Researcher: The target is 4a-hydroxytetrahydrobiopterin dehydratase from Paracoccus liaowanqingii: MRGRPAMSTAPAPSAWTRSATGARGAGSATTCWRWPRRCCDGPPREMPMTHPDPAAPDLASRTCTPCAAGTAPHDAATADRMLAGLTGWRMSDDARAITRRLEVKGFAKAVELANLAAWLGNRQGHHPDIAFGWGYCAVTFTTHAAGGLTDNDFICAARLDALLA

The starting nanobody is: QVQLQESGGGLVQPGGSLRLSCTASESISKLVIIGWYRQISGKERELVARILIPFDSTDYSDSVKGRFTITRDNTKNTVYLQMNSLKRGDTAVYYCNAKSEFSEEPGGIWGQGTQVTVSS

Predicted starting complex, target first:
Amino acid sequence: MRGRPAMSTAPAPSAWTRSATGARGAGSATTCWRWPRRCCDGPPREMPMTHPDPAAPDLASRTCTPCAAGTAPHDAATADRMLAGLTGWRMSDDARAITRRLEVKGFAKAVELANLAAWLGNRQGHHPDIAFGWGYCAVTFTTHAAGGLTDNDFICAARLDALLA
Amino acid sequence: QVQLQESGGGLVQPGGSLRLSCTASESISKLVIIGWYRQISGKERELVARILIPFDSTDYSDSVKGRFTITRDNTKNTVYLQMNSLKRGDTAVYYCNAKSEFSEEPGGIWGQGTQVTVSS
Repeated sequence: MRGRPAMSTAPAPSAWTRSATGARGAGSATTCWRWPRRCCDGPPREMPMTHPDPAAPDLASRTCTPCAAGTAPHDAATADRMLAGLTGWRMSDDARAITRRLEVKGFAKAVELANLAAWLGNRQGHHPDIAFGWGYCAVTFTTHAAGGLTDNDFICAARLDALLA
Repeated sequence: QVQLQESGGGLVQPGGSLRLSCTASESISKLVIIGWYRQISGKERELVARILIPFDSTDYSDSVKGRFTITRDNTKNTVYLQMNSLKRGDTAVYYCNAKSEFSEEPGGIWGQGTQVTVSS
């Protein structure tokens, strides 16, 4: 009999902070099988290519795709809906970036978070801006080529959240 | 999909030691975070210790610092939790958790758990 305690149990507290976890993310078991690198050339199939409503909880299962030149950023309403699928991220006043600030103990943990975020950016081909100091690390995603927020920003944010969960 | 198998739990007296093992079905060098969590009866599951694989860096909850040590052996695809100076409050089911870059489940993949009981 396969172990089921992990599937329906409340999420474990964050491995990165000392405070009791306030996030009660509903664990959505989405089968995620990714990908290939050439996503900006378009898919070869006629599968429906709708971006789900932000209420569909699978951002962390998606893969960042290289953006074609001329990709338009999300408008503020779309960005707000996608932000609702994240925990602890704040949108910039101009709706062009999202930031998560993590409070940690000391400088060594802040450096560790910075390294993890940078490592993730390199793996996804989509890089954050990272600021850190004693007791904190702040990670900011934006898509410079689009001049604002794209799906990639929210996908990478969700992937970072999944690693920190 | 990676699978995790814990072992090494059991009954031990206060002040005693146990070593838990978590063996992965695939190479642990391809994972991002491997950690041990525990669930004390009636409480939420809590982090005990974890390793960031790309950087080989470790961290511990305050309640176990100085008593528990997490290590890994890539040749055996195994992560260990050495638990020394055990206290009755360490009684729990201990779970191994692993997160990969493309984890299919939020929060990673869990083992089935191993019971540790500290009692005289």

All structures and binding outcomes here are computed predictions rather than measurements.

What does L52V+E104T do?

Modeller: It is predicted to strengthen binding and becomes the running best. In CDR2, the smaller Val52 keeps leucine's contact with target Trp16 but gives up target Glu112. In CDR3, Thr104 meets target Ser61, where glutamate had no stable partner. Either mutation could be responsible.

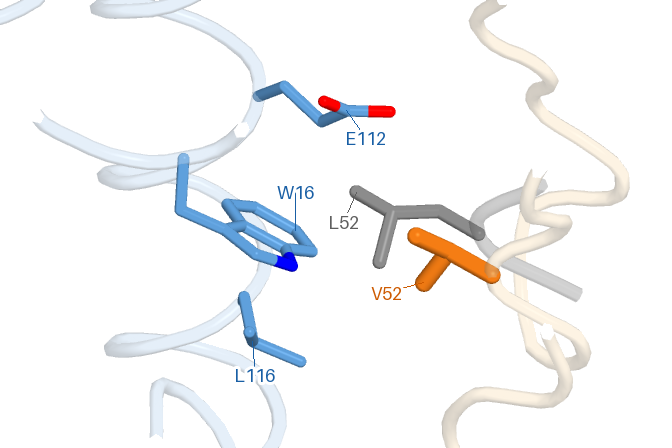
L52V beside target Trp16, Glu112 and Leu116, with the old side chain gray, the new one orange and target residues blue. Here and below, any dashes link polar atoms that lie close in one sampled model; some don't hold up in repeat predictions, and the text doesn't count them.

Researcher: And R50K+V52M+P54F+E101D?

Modeller: This candidate is predicted to bind much more weakly. It docks differently, and binder position 50 trades packing against target Trp16 and a salt bridge to Glu112 for a hydrogen bond to the target's Leu164 backbone. Binder Met52 also leaves Trp16, while Phe54 stays on target Trp119. The shorter binder Asp101 retains only its salt bridge to target Arg123. No single mutation can be blamed.

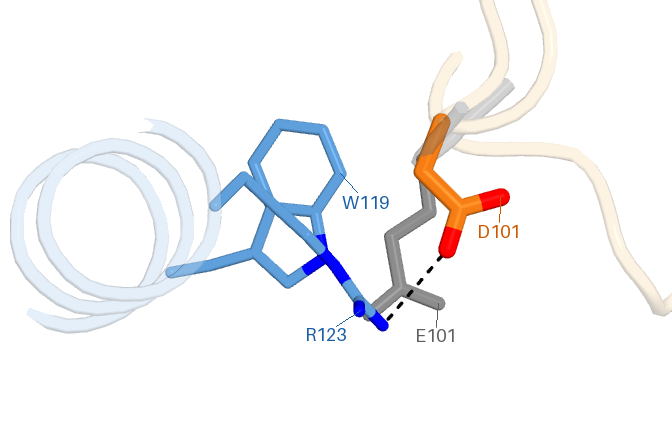
E101D near target Trp119 and Arg123, with the old binder superimposed on the new pose.

Researcher: What about P54I alone?

Modeller: It is predicted to be strongly deleterious. Isoleucine still lies against target Trp119, but the binder shifts: its Ile33 and Arg50 come off target Trp16, and its Leu47 off target Ala15. Proline's rigid ring may hold CDR2 in a shape that lets these contacts form together.

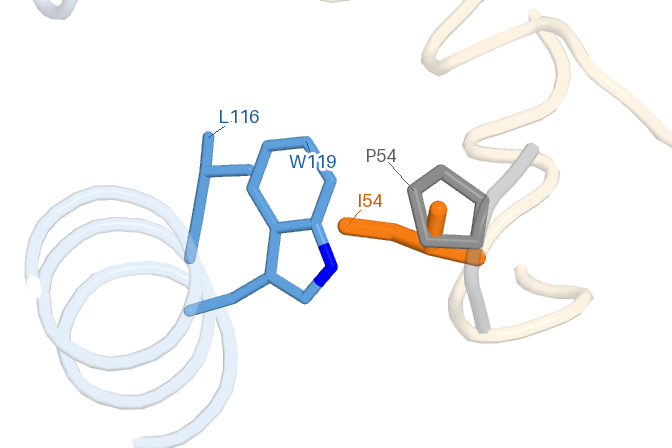
P54I beside target Leu116 and Trp119.

Researcher: How does V32L+V52L+S100D+T104K fare?

Modeller: Binding is predicted to weaken greatly. Previously, Val32 in CDR1 rested against target Trp119 and Leu163, and binder Ser100 grazed Leu163. Extra bulk or a charge might disturb that nonpolar patch, but the candidate has no reliable placement from which to judge.

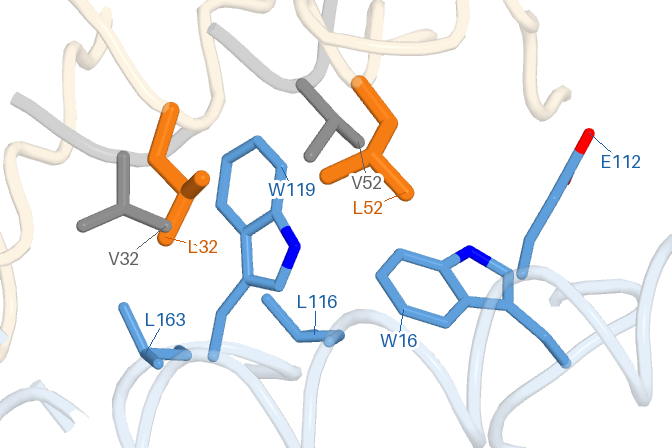
V32L+V52L among target Trp16, Glu112, Leu116, Trp119 and Leu163.

Researcher: What happens with E101Q?

Modeller: It is predicted to weaken binding. Glutamine keeps this CDR3 position against target Arg123, but being uncharged, it loses the salt bridge. The hydrogen bond to target Gln124 also goes, as does binder Phe102's contact with target Arg159. Since the two side chains are similar in size, the charge probably matters.

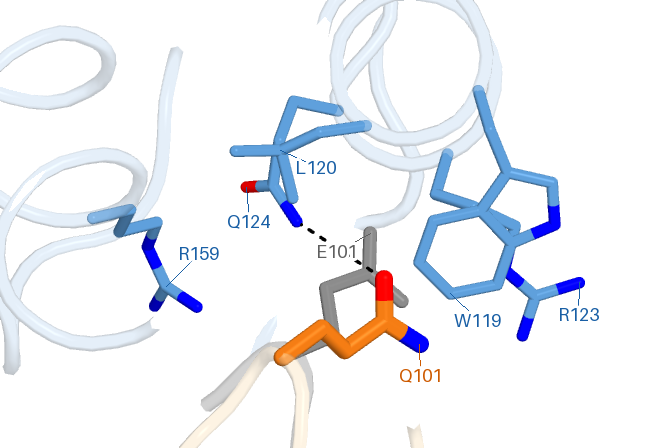
E101Q near target Trp119, Arg123, Gln124 and Arg159.

Researcher: And P54I+E105G?

Modeller: The pair is predicted to be deleterious. Binder Ile54 remains on target Trp119, and Gly105 brushes target Ala60 and Ala162, where glutamate made no lasting contact. However, the binder moves, pulling its Ile33 off target Trp16 and Leu163 and breaking its Arg50 salt bridge to target Glu112.

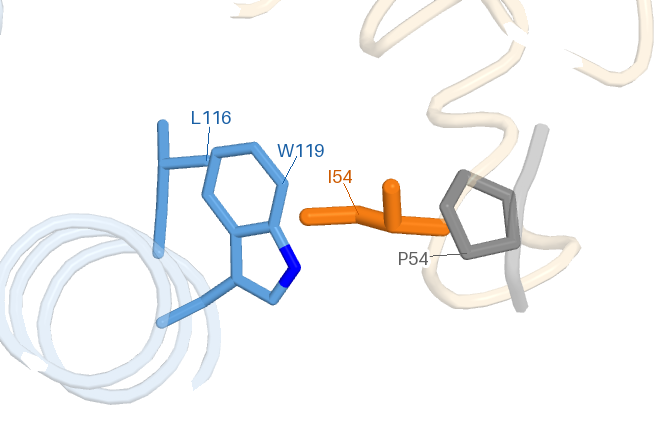
P54I near target Leu116 and Trp119, with the old binder superimposed on the new pose.

Researcher: What comes of S100P+F102N+S103P+E105G in CDR3?

Modeller: This candidate is predicted to bind more tightly and becomes the running best. Binder Asn102 hydrogen-bonds to target Arg159, replacing phenylalanine's packing. Binder Pro103 settles against target Ala60 and Ala162, which serine only skimmed. Position 100 still just grazes target Leu163, and 105 has no stable partner. The prolines may stiffen the loop, helping to offset lost contacts with target Gln124 and Ser61, but the credit belongs to the set.

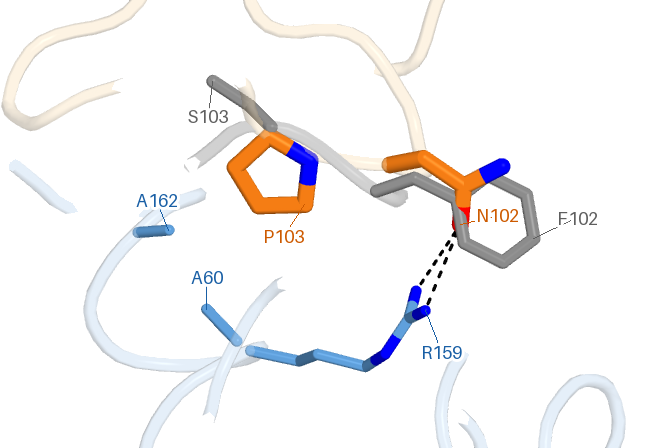
S103P+F102N beside target Ala60, Arg159 and Ala162.

Researcher: How does P54I behave on this background?

Modeller: It is predicted to weaken binding here too. Contact with target Trp119 survives, but the binder shifts and its Ile33 and Val52 leave target Trp16. Binder Asp59 also approaches the like-charged target Glu112. This again suggests that proline's shape matters beyond its own contact.

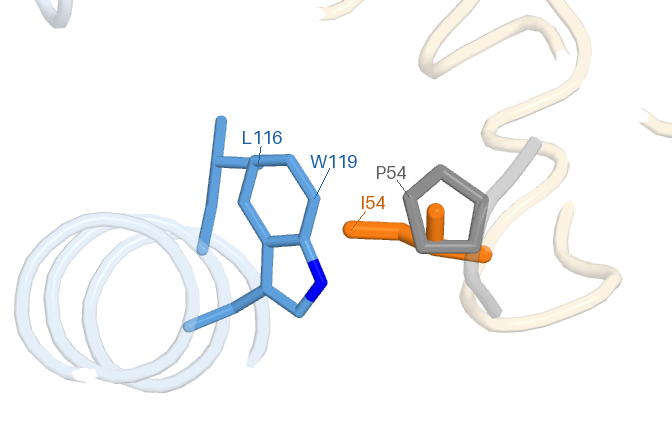
P54I with target Leu116 and Trp119.

Researcher: What about D59E in CDR2?

Modeller: That is predicted to be deleterious. Glutamate keeps the salt bridge to target Lys109, but the longer side chain brings negative charge near target Glu112. Repulsion may explain why the binder shifts, its Ile33 losing target Trp16 and Leu163.

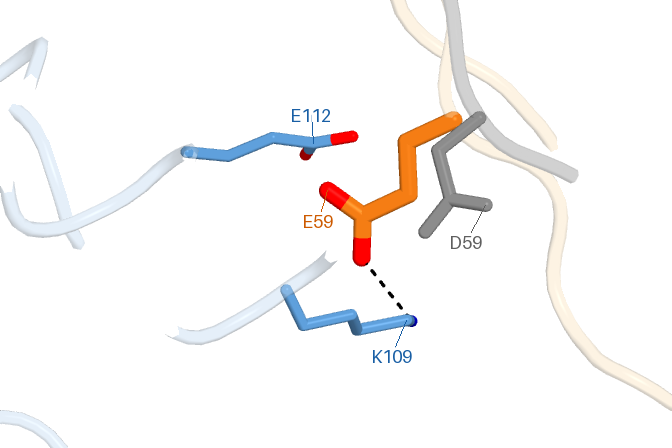
D59E beside target Lys109 and Glu112.

Researcher: And K99R+P100V?

Modeller: The combination is predicted to be neutral, so the running best stands. Like lysine, binder Arg99 lies against target Leu163 and hydrogen-bonds to the Ala165 backbone. It adds a bond to the target's Ala162 backbone but no longer packs against Ala165. Binder Val100 stays as peripheral as proline. The pose moves, with gains and losses apparently balancing.

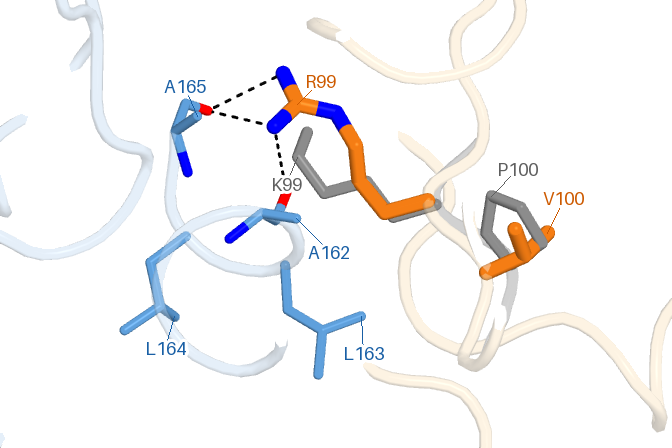
K99R+P100V near target Ala162, Leu163, Leu164 and Ala165.

Researcher: What does S57T do?

Modeller: It is predicted to leave binding about the same and is not kept. Either hydroxyl at this CDR2 position hydrogen-bonds to target Glu112, and threonine's extra methyl finds no new contact.

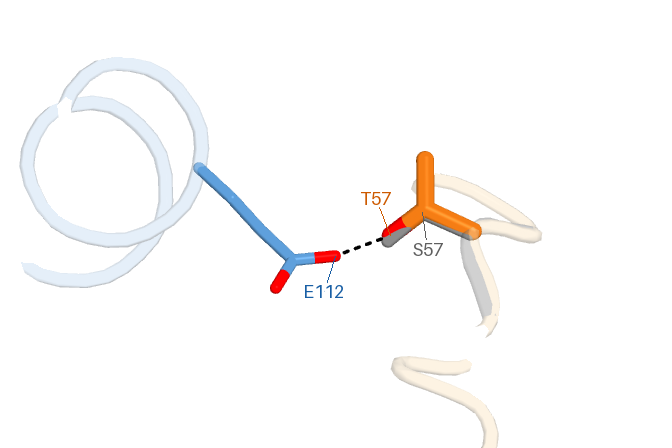
S57T beside target Glu112, with the old binder superimposed on the new pose.

Researcher: And F55L, in the same loop?

Modeller: It is predicted to be beneficial and joins the running best. Leucine keeps phenylalanine's contacts with target Asn115 and Leu116 while exchanging Trp119 for Glu112. Binder Ser57 gains packing against Glu112 as binder Val52 loses it. The smaller, branched side chain may fit this helical surface better than a flat ring.

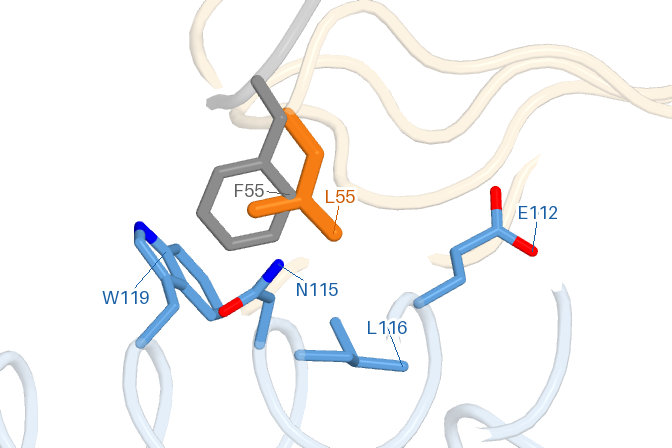
F55L among target Glu112, Asn115, Leu116 and Trp119.

Researcher: How about I33L in CDR1?

Modeller: This candidate is predicted to bind more weakly. Isoleucine spans target Trp16 and Leu163, whereas leucine reaches only Leu163. Binder Val52 also loses Trp16, and binder Trp110 loses target Ala12. With size unchanged, the position of the branch seems important.

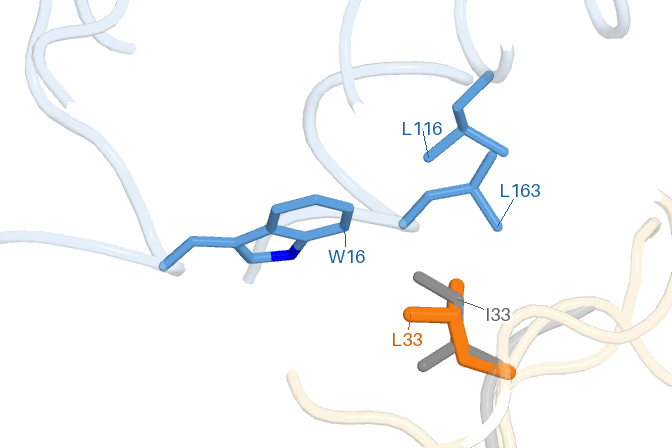
I33L near target Trp16, Leu116 and Leu163.

Researcher: What follows from K99E?

Modeller: It is predicted to weaken binding sharply. Lysine lay along target Leu163 and Ala165 and donated a hydrogen bond to the latter's backbone. Glutamate cannot donate that bond and may be repelled by the carboxylate ending the target chain at Ala165. That remains an inference, since no dependable bound arrangement emerges.

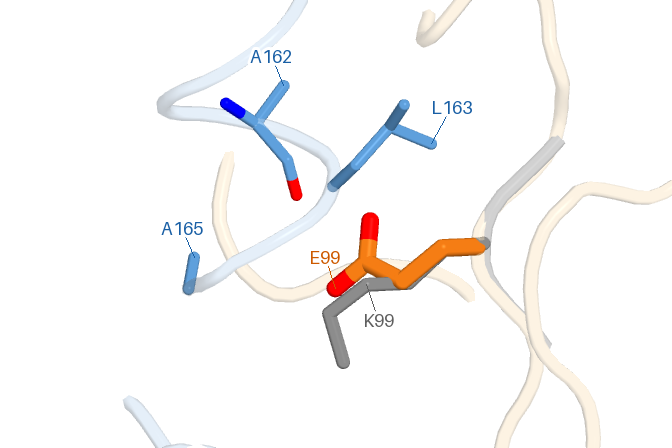
K99E near target Ala162, Leu163 and Ala165, with the candidate superimposed on the earlier pose.

Researcher: And L55F+N102F+P103S+G105E?

Modeller: Restoring these starting residues is predicted to be deleterious. In a shifted pose, binder Phe55 returns from target Glu112 to Trp119. Binder Phe102 meets target Ser61 instead of hydrogen-bonding to Arg159, and binder Ser103 only skims target Ala60 and Ala162. This agrees with the earlier gains without separating their causes.

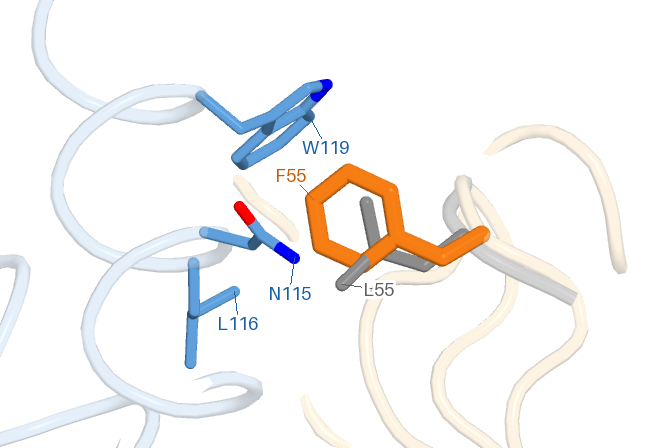
L55F near target Asn115, Leu116 and Trp119, with the old binder superimposed on the new pose.

Researcher: What about I33M+R50F+P54D+L55V?

Modeller: This candidate is predicted to bind far more weakly. Its placement is too uncertain to give new contacts. Phenylalanine cannot replace binder Arg50's salt bridge to target Glu112, and binder Asp54 puts charge where proline met target Trp119, but those are only plausible contributors.

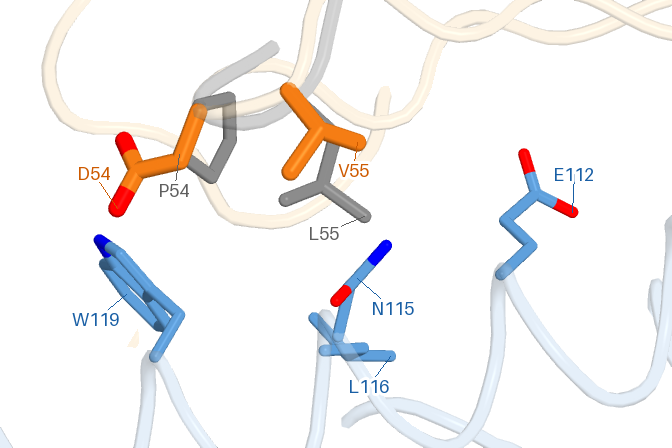
L55V+P54D near target Glu112, Asn115, Leu116 and Trp119, with the candidate superimposed on the earlier pose.

Researcher: How does I33S+E101Y fare?

Modeller: It is predicted to be strongly deleterious. The small, polar binder Ser33 loses target Trp16 and Leu163. Binder Tyr101 lies against target Trp119, Arg123 and Arg159 and hydrogen-bonds to Gln124, but forfeits the salt bridge. The binder also shifts, taking its Arg50 off target Ala15 and Trp16. Either mutation may contribute.

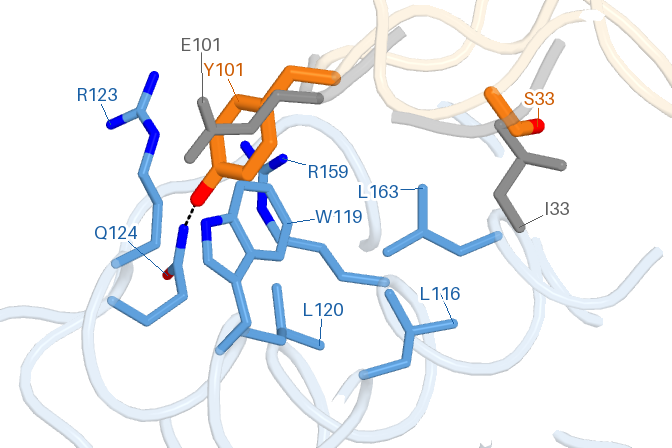
E101Y+I33S among target Trp119, Arg123, Gln124, Arg159 and Leu163.

Researcher: Which design is best overall?

Modeller: The one carrying L52V+F55L+S100P+F102N+S103P+E104T+E105G is predicted to bind much more tightly than the start, with a confidently modelled interface. Its sequence is: QVQLQESGGGLVQPGGSLRLSCTASESISKLVIIGWYRQISGKERELVARIVIPLDSTDYSDSVKGRFTITRDNTKNTVYLQMNSLKRGDTAVYYCNAKPENPTGPGGIWGQGTQVTVSS

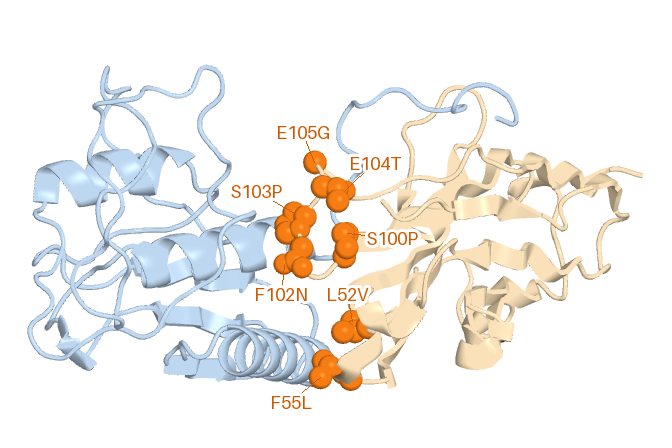
The final complex, with the target pale blue, the binder pale orange and side chains that differ from the start as orange spheres.

Researcher: What does this target want from a binder?

Modeller: The predictions favor closely fitted nonpolar side chains against target Trp16, Leu116, Trp119 and Leu163, supplied by binder Val32, Ile33, Val52, Pro54 and Leu55. Single mutations support isoleucine over leucine at 33, proline over isoleucine at 54 and leucine over phenylalanine at 55.

Around that patch, they favor matched charges: binder Arg50, Asp59 and Glu101 facing target Glu112, Lys109 and Arg123, respectively. They also favor a positive side chain at binder position 99, near the target's chain end, and accept serine or threonine at 57. The CDR3 containing Pro100, Asn102, Pro103 and Gly105 is favored as a group.

They argue against reversing the binder's charge at 99, removing it at 101 or lengthening the acid at 59. Keeping a residue's own contact is not enough: several disfavored candidates do so while pulling the binder away from target Trp16.